Designing a minibinder for a DUF4406 domain-containing protein

A phenylalanine on one of the target's helices anchors a broad hydrophobic patch with charged residues at its edges. The target is a DUF4406 domain-containing protein from Bacillota, and the binder is a 64-residue chain with two helices. All structures and binding effects here come from a prediction model, not from laboratory measurement.

Target sequence: MNKTKYYPLVYICSPFSGDVENNVIKAQKYSRYALDKGNIPIAPHLLFPQFMSDEKERRLAMHFNYVLLGKCEEVWVFGDNISPGMAEELKIAENRNMKIKYIKEVV

Starting binder: MLSKEMYERLLDVAEEAYEDAKIELKFADDDEKEFIEQLIDLFEKFMDWLEKQIEELEEEEENQ

A model of the two together, with the target as the first chain:
Amino acid sequence: MNKTKYYPLVYICSPFSGDVENNVIKAQKYSRYALDKGNIPIAPHLLFPQFMSDEKERRLAMHFNYVLLGKCEEVWVFGDNISPGMAEELKIAENRNMKIKYIKEVV
Amino acid sequence: MLSKEMYERLLDVAEEAYEDAKIELKFADDDEKEFIEQLIDLFEKFMDWLEKQIEELEEEEENQ
């Protein structure tokens, strides 16, 4: 019996700053969407709060995210607006020739 | 919810990132060492969290 199914790692690129609580809820929906499509979602907005305080080390959080981005096969971009943080992530992904998908419809 | 297998895959990724950061520390300038040590600590916490998720799922399987 085949036990292992391959699931690509995908980076969830979505807004964080501004309405943080709402953006975290949206990141949950985006991660569910990627999971339902047969991928392992890496959503920094959901992972970071699980094991660290975020009030003082934005630079550290950003580097953590960039390391994880480099381990993903694809970047999935959600939302109509590209925030400054998202633009930085996309610049890195483009420089590495990563596959980037823009997902326009997730309710 | 991620499966046990998916968490195990993420743990492998986190371990790889952890080892990469330890190598980076060896070549770091003095003014970068503390930052890289903080990054290593963060990946250790990420691995710890992932291990806990796996352990919880294993306990569920054993109680079946």

That phenylalanine is the target's Phe64. The binder's second helix covers it and the target's Leu47, Phe51 and Leu60. The first helix crosses the target's Tyr7, Leu9, Ile40 and Ile42 and reaches its Lys71. Each step makes a few swaps in the binder, working from the best design so far.

1. Is swapping Leu10 to Lys, Glu16 to Arg and Gln38 to Leu bad news for binding? Yes, predicted binding suffers badly, and the starting design stays. The model finds no convincing placement for the variant. Leu10 rests on the target's Ile40 and Ile42, a poor setting for a charge, while Arg16 would replace a salt bridge to the target's Lys71 with likely repulsion.

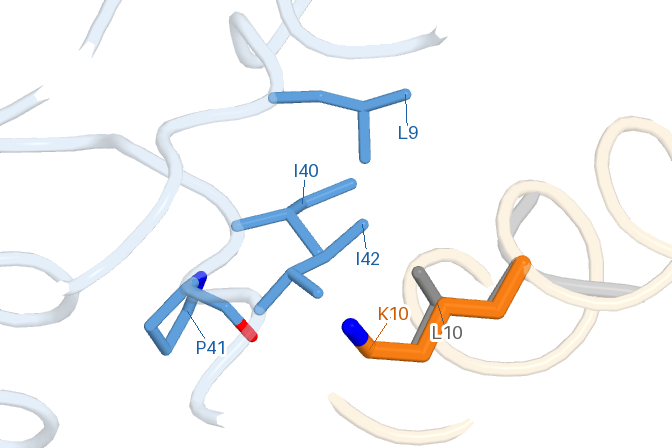
Leu10 to Lys, overlaid on the earlier pose near the target's Ile40 and Ile42, with the old side chain gray, the new one orange and target residues blue. The close-ups each come from a single predicted structure, whose polar contacts are dashed; the text counts only contacts that most of the models share.

2. Would a variant with Leu2 to Ile, Leu39 to Tyr and Phe46 to Asp bind more weakly or more strongly? Much more weakly, the model predicts, and it yields no reliable complex. Asp46 is a natural suspect, putting a charge where a ring meets the target's Leu47, Phe51, Phe64 and Leu68. Tyr39 may also crowd the target's Leu60 and Phe64.

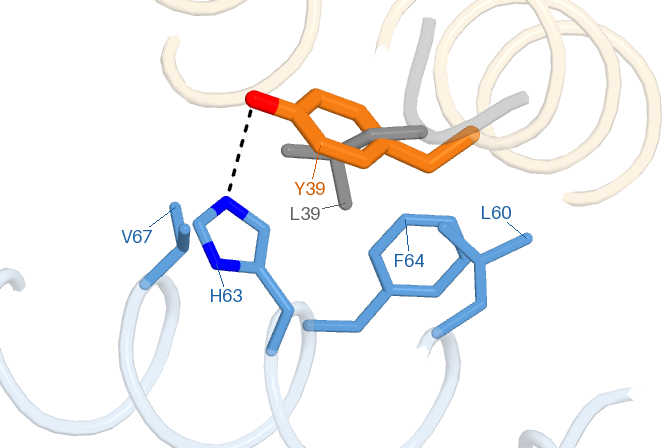
Leu39 to Tyr, with the target's Leu60, His63, Phe64 and Val67.

3. True or false: with Leu10 to Trp and Lys45 to Tyr, the binder no longer binds as well? True, its predicted binding is far poorer. Trp10 hydrogen-bonds to the backbone of the target's Pro41 and reaches its Leu47, but leaves its Ile40. Nearby, the binder's Leu2, Glu5 and Met6 lose contacts, so the large ring may displace the start of the chain. Tyr45 lies on the target's Phe51, as Lys45 does.

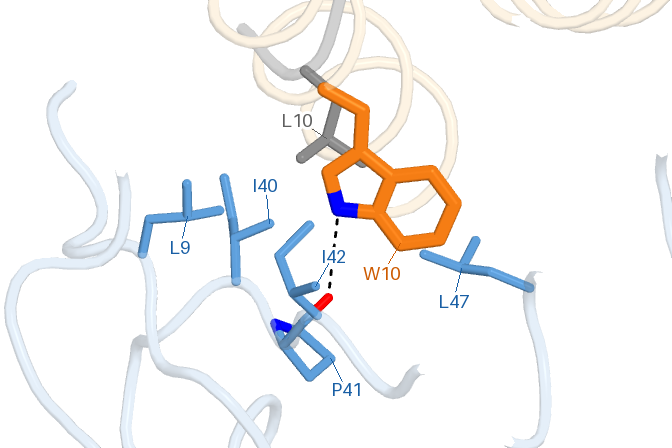
Leu10 to Trp, with the target's Ile40, Pro41, Ile42 and Leu47.

4. Is a variant with Gln38 to Glu, Leu42 to Val and Phe43 to Lys predicted to improve on the best design so far? No, it is a long way backward, with no trustworthy binding arrangement. The binder's Leu42 and Phe43 both cover the target's Phe64. Shortening one and charging the other probably spoils that hydrophobic packing.

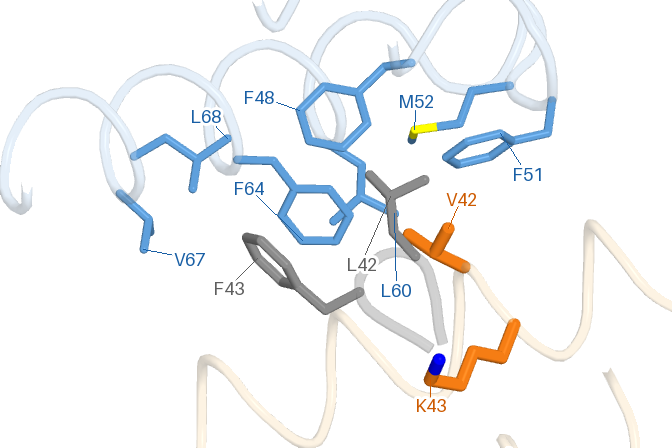
Leu42 to Val and Phe43 to Lys, with the target's Phe51, Leu60, Phe64 and Val67.

5. Which way does affinity move with Glu5 to Asp, Arg9 to Tyr and Asp20 to Glu? Upward, by prediction, and all three swaps carry forward. Tyr9 gives up arginine's backbone hydrogen bond to the target's Tyr7, but lies against the target's Tyr6 and Tyr7 while keeping its Leu9 and Ile40. Asp5 trades the target's Thr4 for its Tyr7, and Glu20 preserves the salt bridge to its Lys71. The broader aromatic packing plausibly helps, though no swap is tested alone.

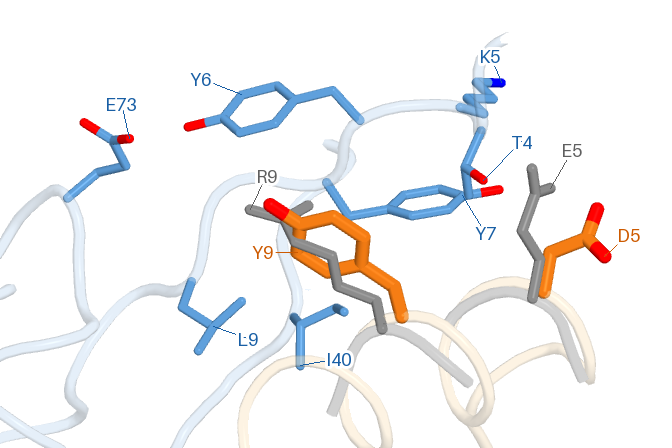
Arg9 to Tyr and Glu5 to Asp, with the target's Thr4, Tyr6, Tyr7, Leu9 and Ile40.

6. What effect do Met6 to Phe, Leu10 to Phe and Ala17 to Ile have on affinity? Predicted affinity falls steeply, and the model cannot settle the binder on the target. Met6 and Leu10 both lean on the target's Ile40, where rigid rings may not fit. Ile17 also adds bulk where alanine only grazes the target's Val67 and Lys71.

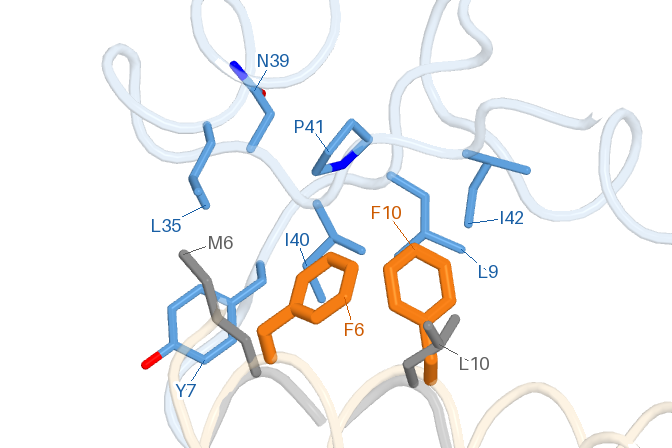
Met6 to Phe and Leu10 to Phe, overlaid on the earlier pose near the target's Tyr7, Leu35, Ile40 and Ile42.

7. Do Glu16 to Asn, Glu20 to Asp and Phe46 to Tyr spell trouble for binding? Yes, predicted binding suffers. Asn16 loses the salt bridge to the target's Lys71, although Asp20 keeps its own. Tyr46 has the same partners as phenylalanine but brings a hydroxyl into oily surroundings, and the binder's Leu10 slips off the target's Ile42. Any of these changes could contribute.

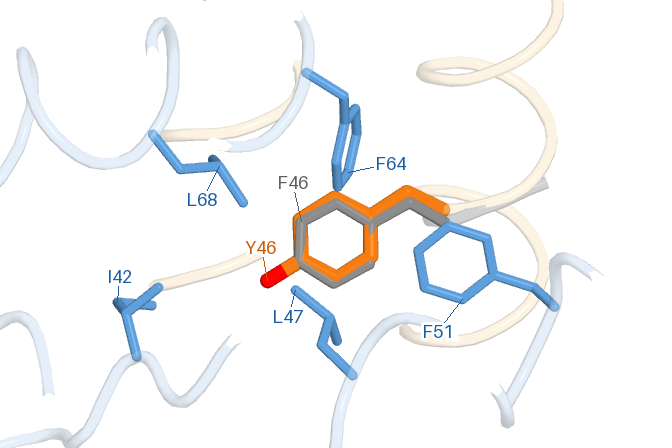
Phe46 to Tyr, with the target's Leu47, Phe51, Phe64 and Leu68.

8. Would Asp12 to Tyr and Phe35 to Arg make binding weaker or stronger? Stronger, most likely, and this becomes the best design so far. Arg35 hydrogen-bonds to the target's His63 but gives up phenylalanine's packing on its Arg59 and Leu60. Tyr12 merely brushes the target's Thr4, and the binder's Asp41 comes near the like-charged Glu57 of the target. These mixed changes do not clearly explain the gain.

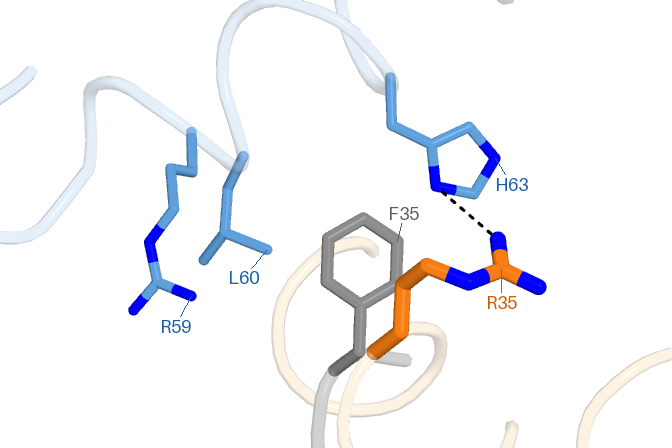
Phe35 to Arg, with the target's Arg59, Leu60 and His63.

9. True or false: Arg35 to Phe, Lys45 to Ser and Leu57 to Ala leave the binder holding on less well? False, it is predicted to bind about as well, so the step 8 design stays. Phe35 exchanges the hydrogen bond for packing on the target's Arg59, Leu60 and His63. Ser45 loses lysine's salt bridge to the target's Glu57, but the binder's Asp41 also moves clear of that acid. Position 57 of the binder has no steady contact either way. Gains and losses may cancel.

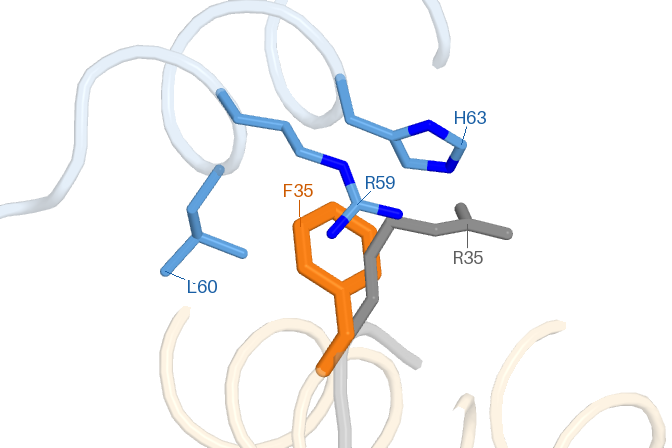
Arg35 to Phe, with the target's Arg59, Leu60 and His63.

10. Are Tyr9 to Thr and Arg35 to Phe predicted to be an improvement? No, they are a setback. Thr9 keeps only the target's Ile40, losing its Tyr6, Tyr7 and Leu9. Phe35 makes the same contacts as in the neutral step 9, which points to the missing tyrosine ring as the likelier cause.

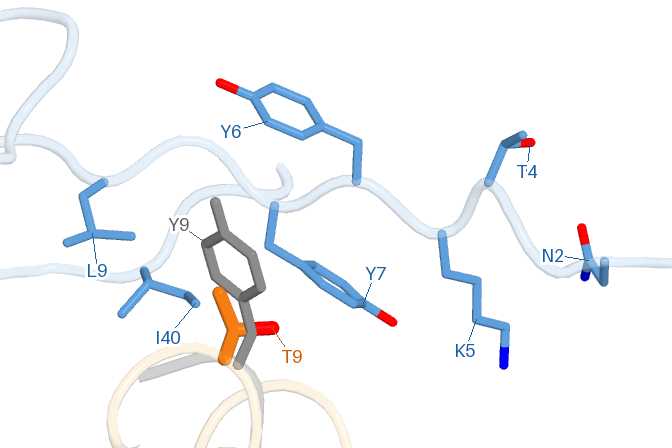
Tyr9 to Thr, with the target's Tyr6, Tyr7, Leu9 and Ile40.

11. In which direction do Leu10 to Asn and Tyr12 to Trp move affinity? Sharply downward in the prediction, which leaves the binder's position uncertain. Tyr12 is hardly in contact, whereas Leu10 nestles among the target's Leu9, Ile40 and Ile42. Asparagine is close to leucine in size, but its polar amide probably suits those neighbours poorly.

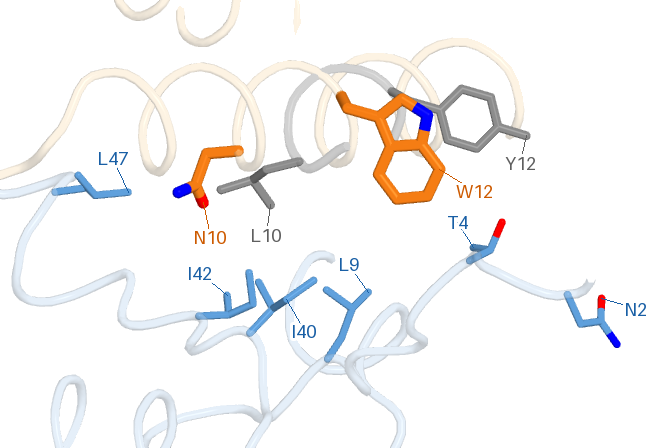
Leu10 to Asn and Tyr12 to Trp, with the target's Thr4, Leu9, Ile40 and Ile42.

12. How do Glu8 to Leu, Leu10 to Ile and Glu20 to Arg affect affinity? Computed affinity drops greatly, and no dependable complex emerges. Arg20 would face the target's Lys71 with a positive charge where glutamate forms a salt bridge. Ile10 stays hydrophobic, but branches nearer the backbone and may fit differently. Glu8 has little contact to lose.

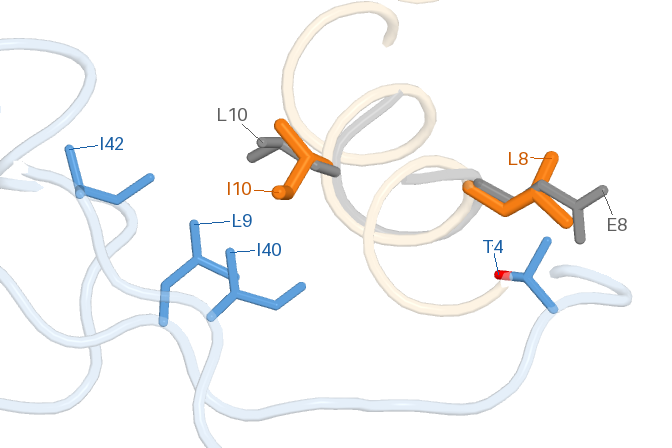
Leu10 to Ile and Glu8 to Leu, overlaid on the earlier pose near the target's Thr4, Leu9, Ile40 and Ile42.

13. Is it bad news for binding to swap Asp5 to Gly and Phe46 to Arg? Yes, very bad news in the model, which cannot place the binder with confidence. Arg46 would push a charge among the target's Leu47, Phe51 and Phe64. Gly5 removes the side chain that touches the target's Tyr7 and may loosen the helix.

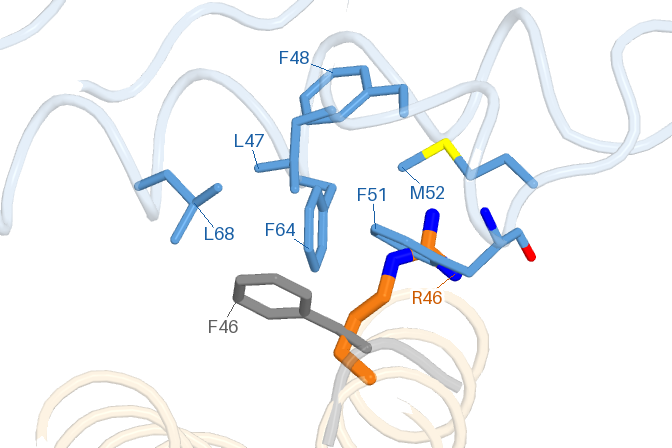
Phe46 to Arg, overlaid on the earlier pose near the target's Leu47, Phe51 and Phe64.

14. Would a variant with Arg35 to Phe, Ile36 to Tyr and Lys45 to Ser bind more weakly or more strongly? More strongly, the model expects, and all three swaps carry forward. Phe35 again lies on the target's Arg59, Leu60 and His63, Ser45 touches its Phe51, and the binder's Glu32 gains a salt bridge to its Arg59. The neutral step 9 differs only in having Ile36 and Ala57. Neither position makes steady contact with the target, so the advantage is probably indirect, perhaps through how the helices sit.

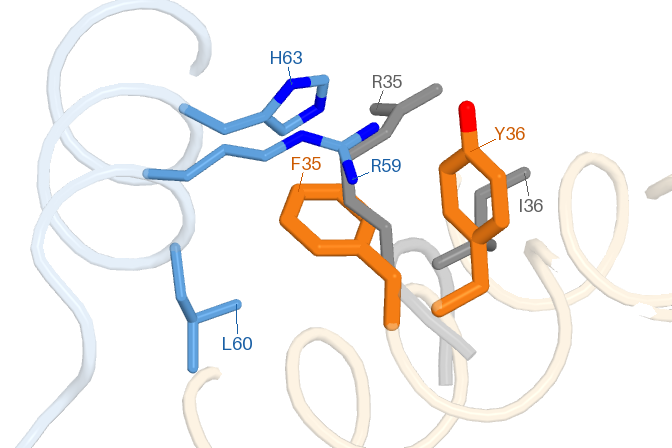
Arg35 to Phe and Ile36 to Tyr, with the target's Arg59, Leu60 and His63.

15. True or false: Asp5 to Glu, Tyr9 to Val and Phe35 to Ile weaken binding? True, and by a wide predicted margin, with no credible placement. Glu5 only restores the starting residue. Val9 probably cannot reach the target's Tyr6 and Tyr7, echoing Thr9, and Ile35 offers no flat face to its Arg59 and His63.

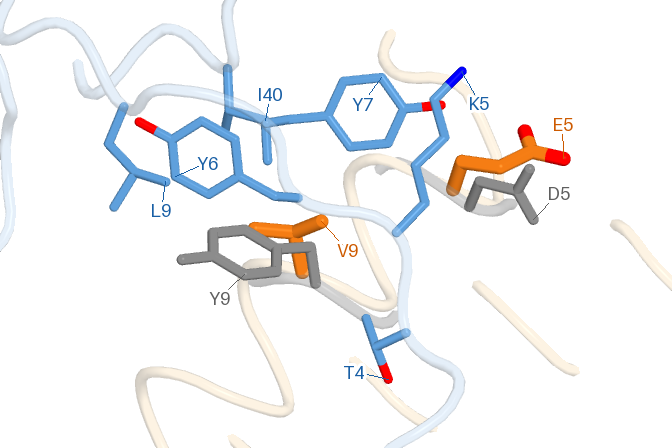
Tyr9 to Val and Asp5 to Glu, overlaid on the earlier pose near the target's Tyr6, Tyr7, Leu9 and Ile40.

16. Does the model rate Gln38 to Met and Phe46 to Leu as an improvement? No, it rates them far lower and finds no firm binding arrangement. Leucine may be too small to span the target's Leu47, Phe51, Phe64 and Leu68, so hydrophobicity alone may not suffice. Met38, replacing a glutamine that rests on the target's Leu60, could share the blame.

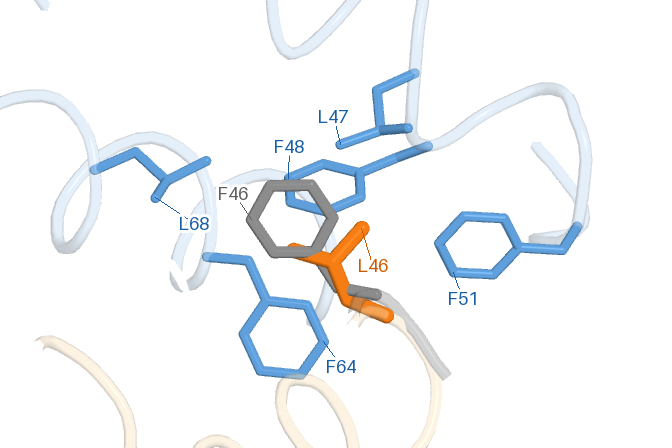
Phe46 to Leu, with the target's Leu47, Phe51, Phe64 and Leu68.

17. Where does affinity go with Ser3 to Ala, Glu8 to Ser and Phe43 to His? Far downward, by prediction, and the complex is left in doubt. Ser3 and Glu8 scarcely reach the target, while Phe43 presses on its Phe64 and Val67. Histidine's smaller, polar ring is the likeliest problem, though Ser3 may also help cap the first helix.

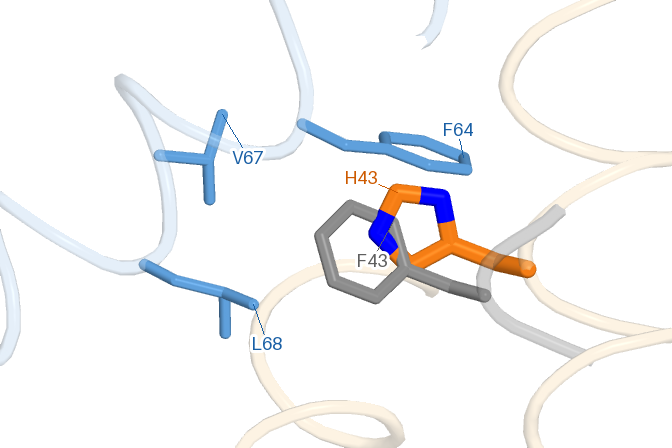
Phe43 to His, with the target's Phe64, Val67 and Leu68.

18. What do Phe35 to Glu, Gln38 to Lys and Ser45 to Val do to affinity? Predicted affinity decreases greatly, with no convincing bound structure. Glu35 might seem a partner for the target's Arg59, but it sacrifices the ring's packing. Lys38 would bring a charge beside the target's Leu60, and valine suits helices poorly. The individual effects cannot be separated.

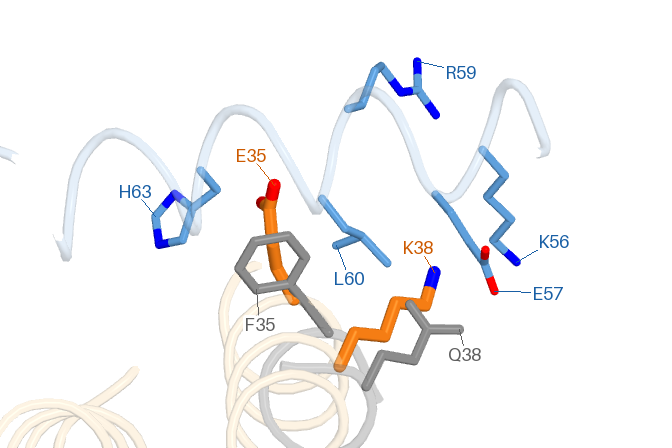
Phe35 to Glu and Gln38 to Lys, with the target's Lys56, Glu57, Arg59, Leu60 and His63.

The best design overall comes from step 14. It has a confidently modelled interface and is predicted to bind far better than the start, from which it differs by Asp5, Tyr9, Tyr12, Glu20, Tyr36 and Ser45.

Final binder: MLSKDMYEYLLYVAEEAYEEAKIELKFADDDEKEFYEQLIDLFESFMDWLEKQIEELEEEEENQ

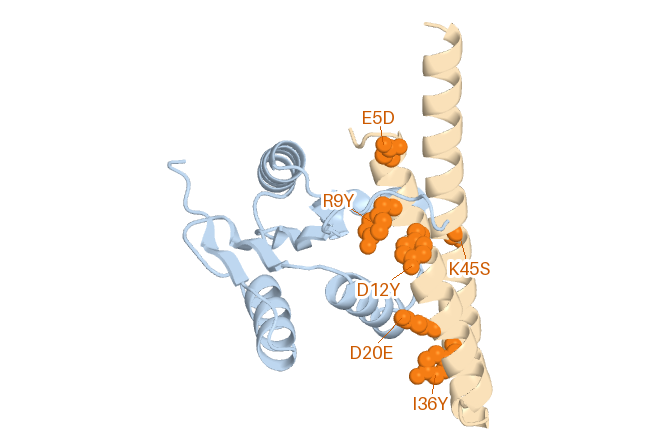
The final complex, with the target pale blue, the binder pale orange and side chains that differ from the start as orange spheres.

The predictions favor a hydrophobic second helix, with Leu39, Leu42, Phe43 and Phe46 around the target's Phe64, and Trp49 over its Leu47 and Phe51. On the first helix they favor Met6 and Leu10 against the target's Ile40, and a tyrosine at position 9 that reaches its Tyr6 and Tyr7. At the edges, they favor acids at binder positions 16 and 20 for the target's Lys71, with Glu32 facing its Arg59. Binder position 35 accepts phenylalanine or arginine beside the target's His63.

The predictions disfavor charged or polar side chains in the hydrophobic centre, positive charges facing the target's Lys71, and small branched residues at binder position 9. Every variant that replaces the binder's Leu10, Phe43 or Phe46 fares worse, even with similar chemistry. Those swaps always come with others, so the case for keeping these residues rests on the repeated pattern.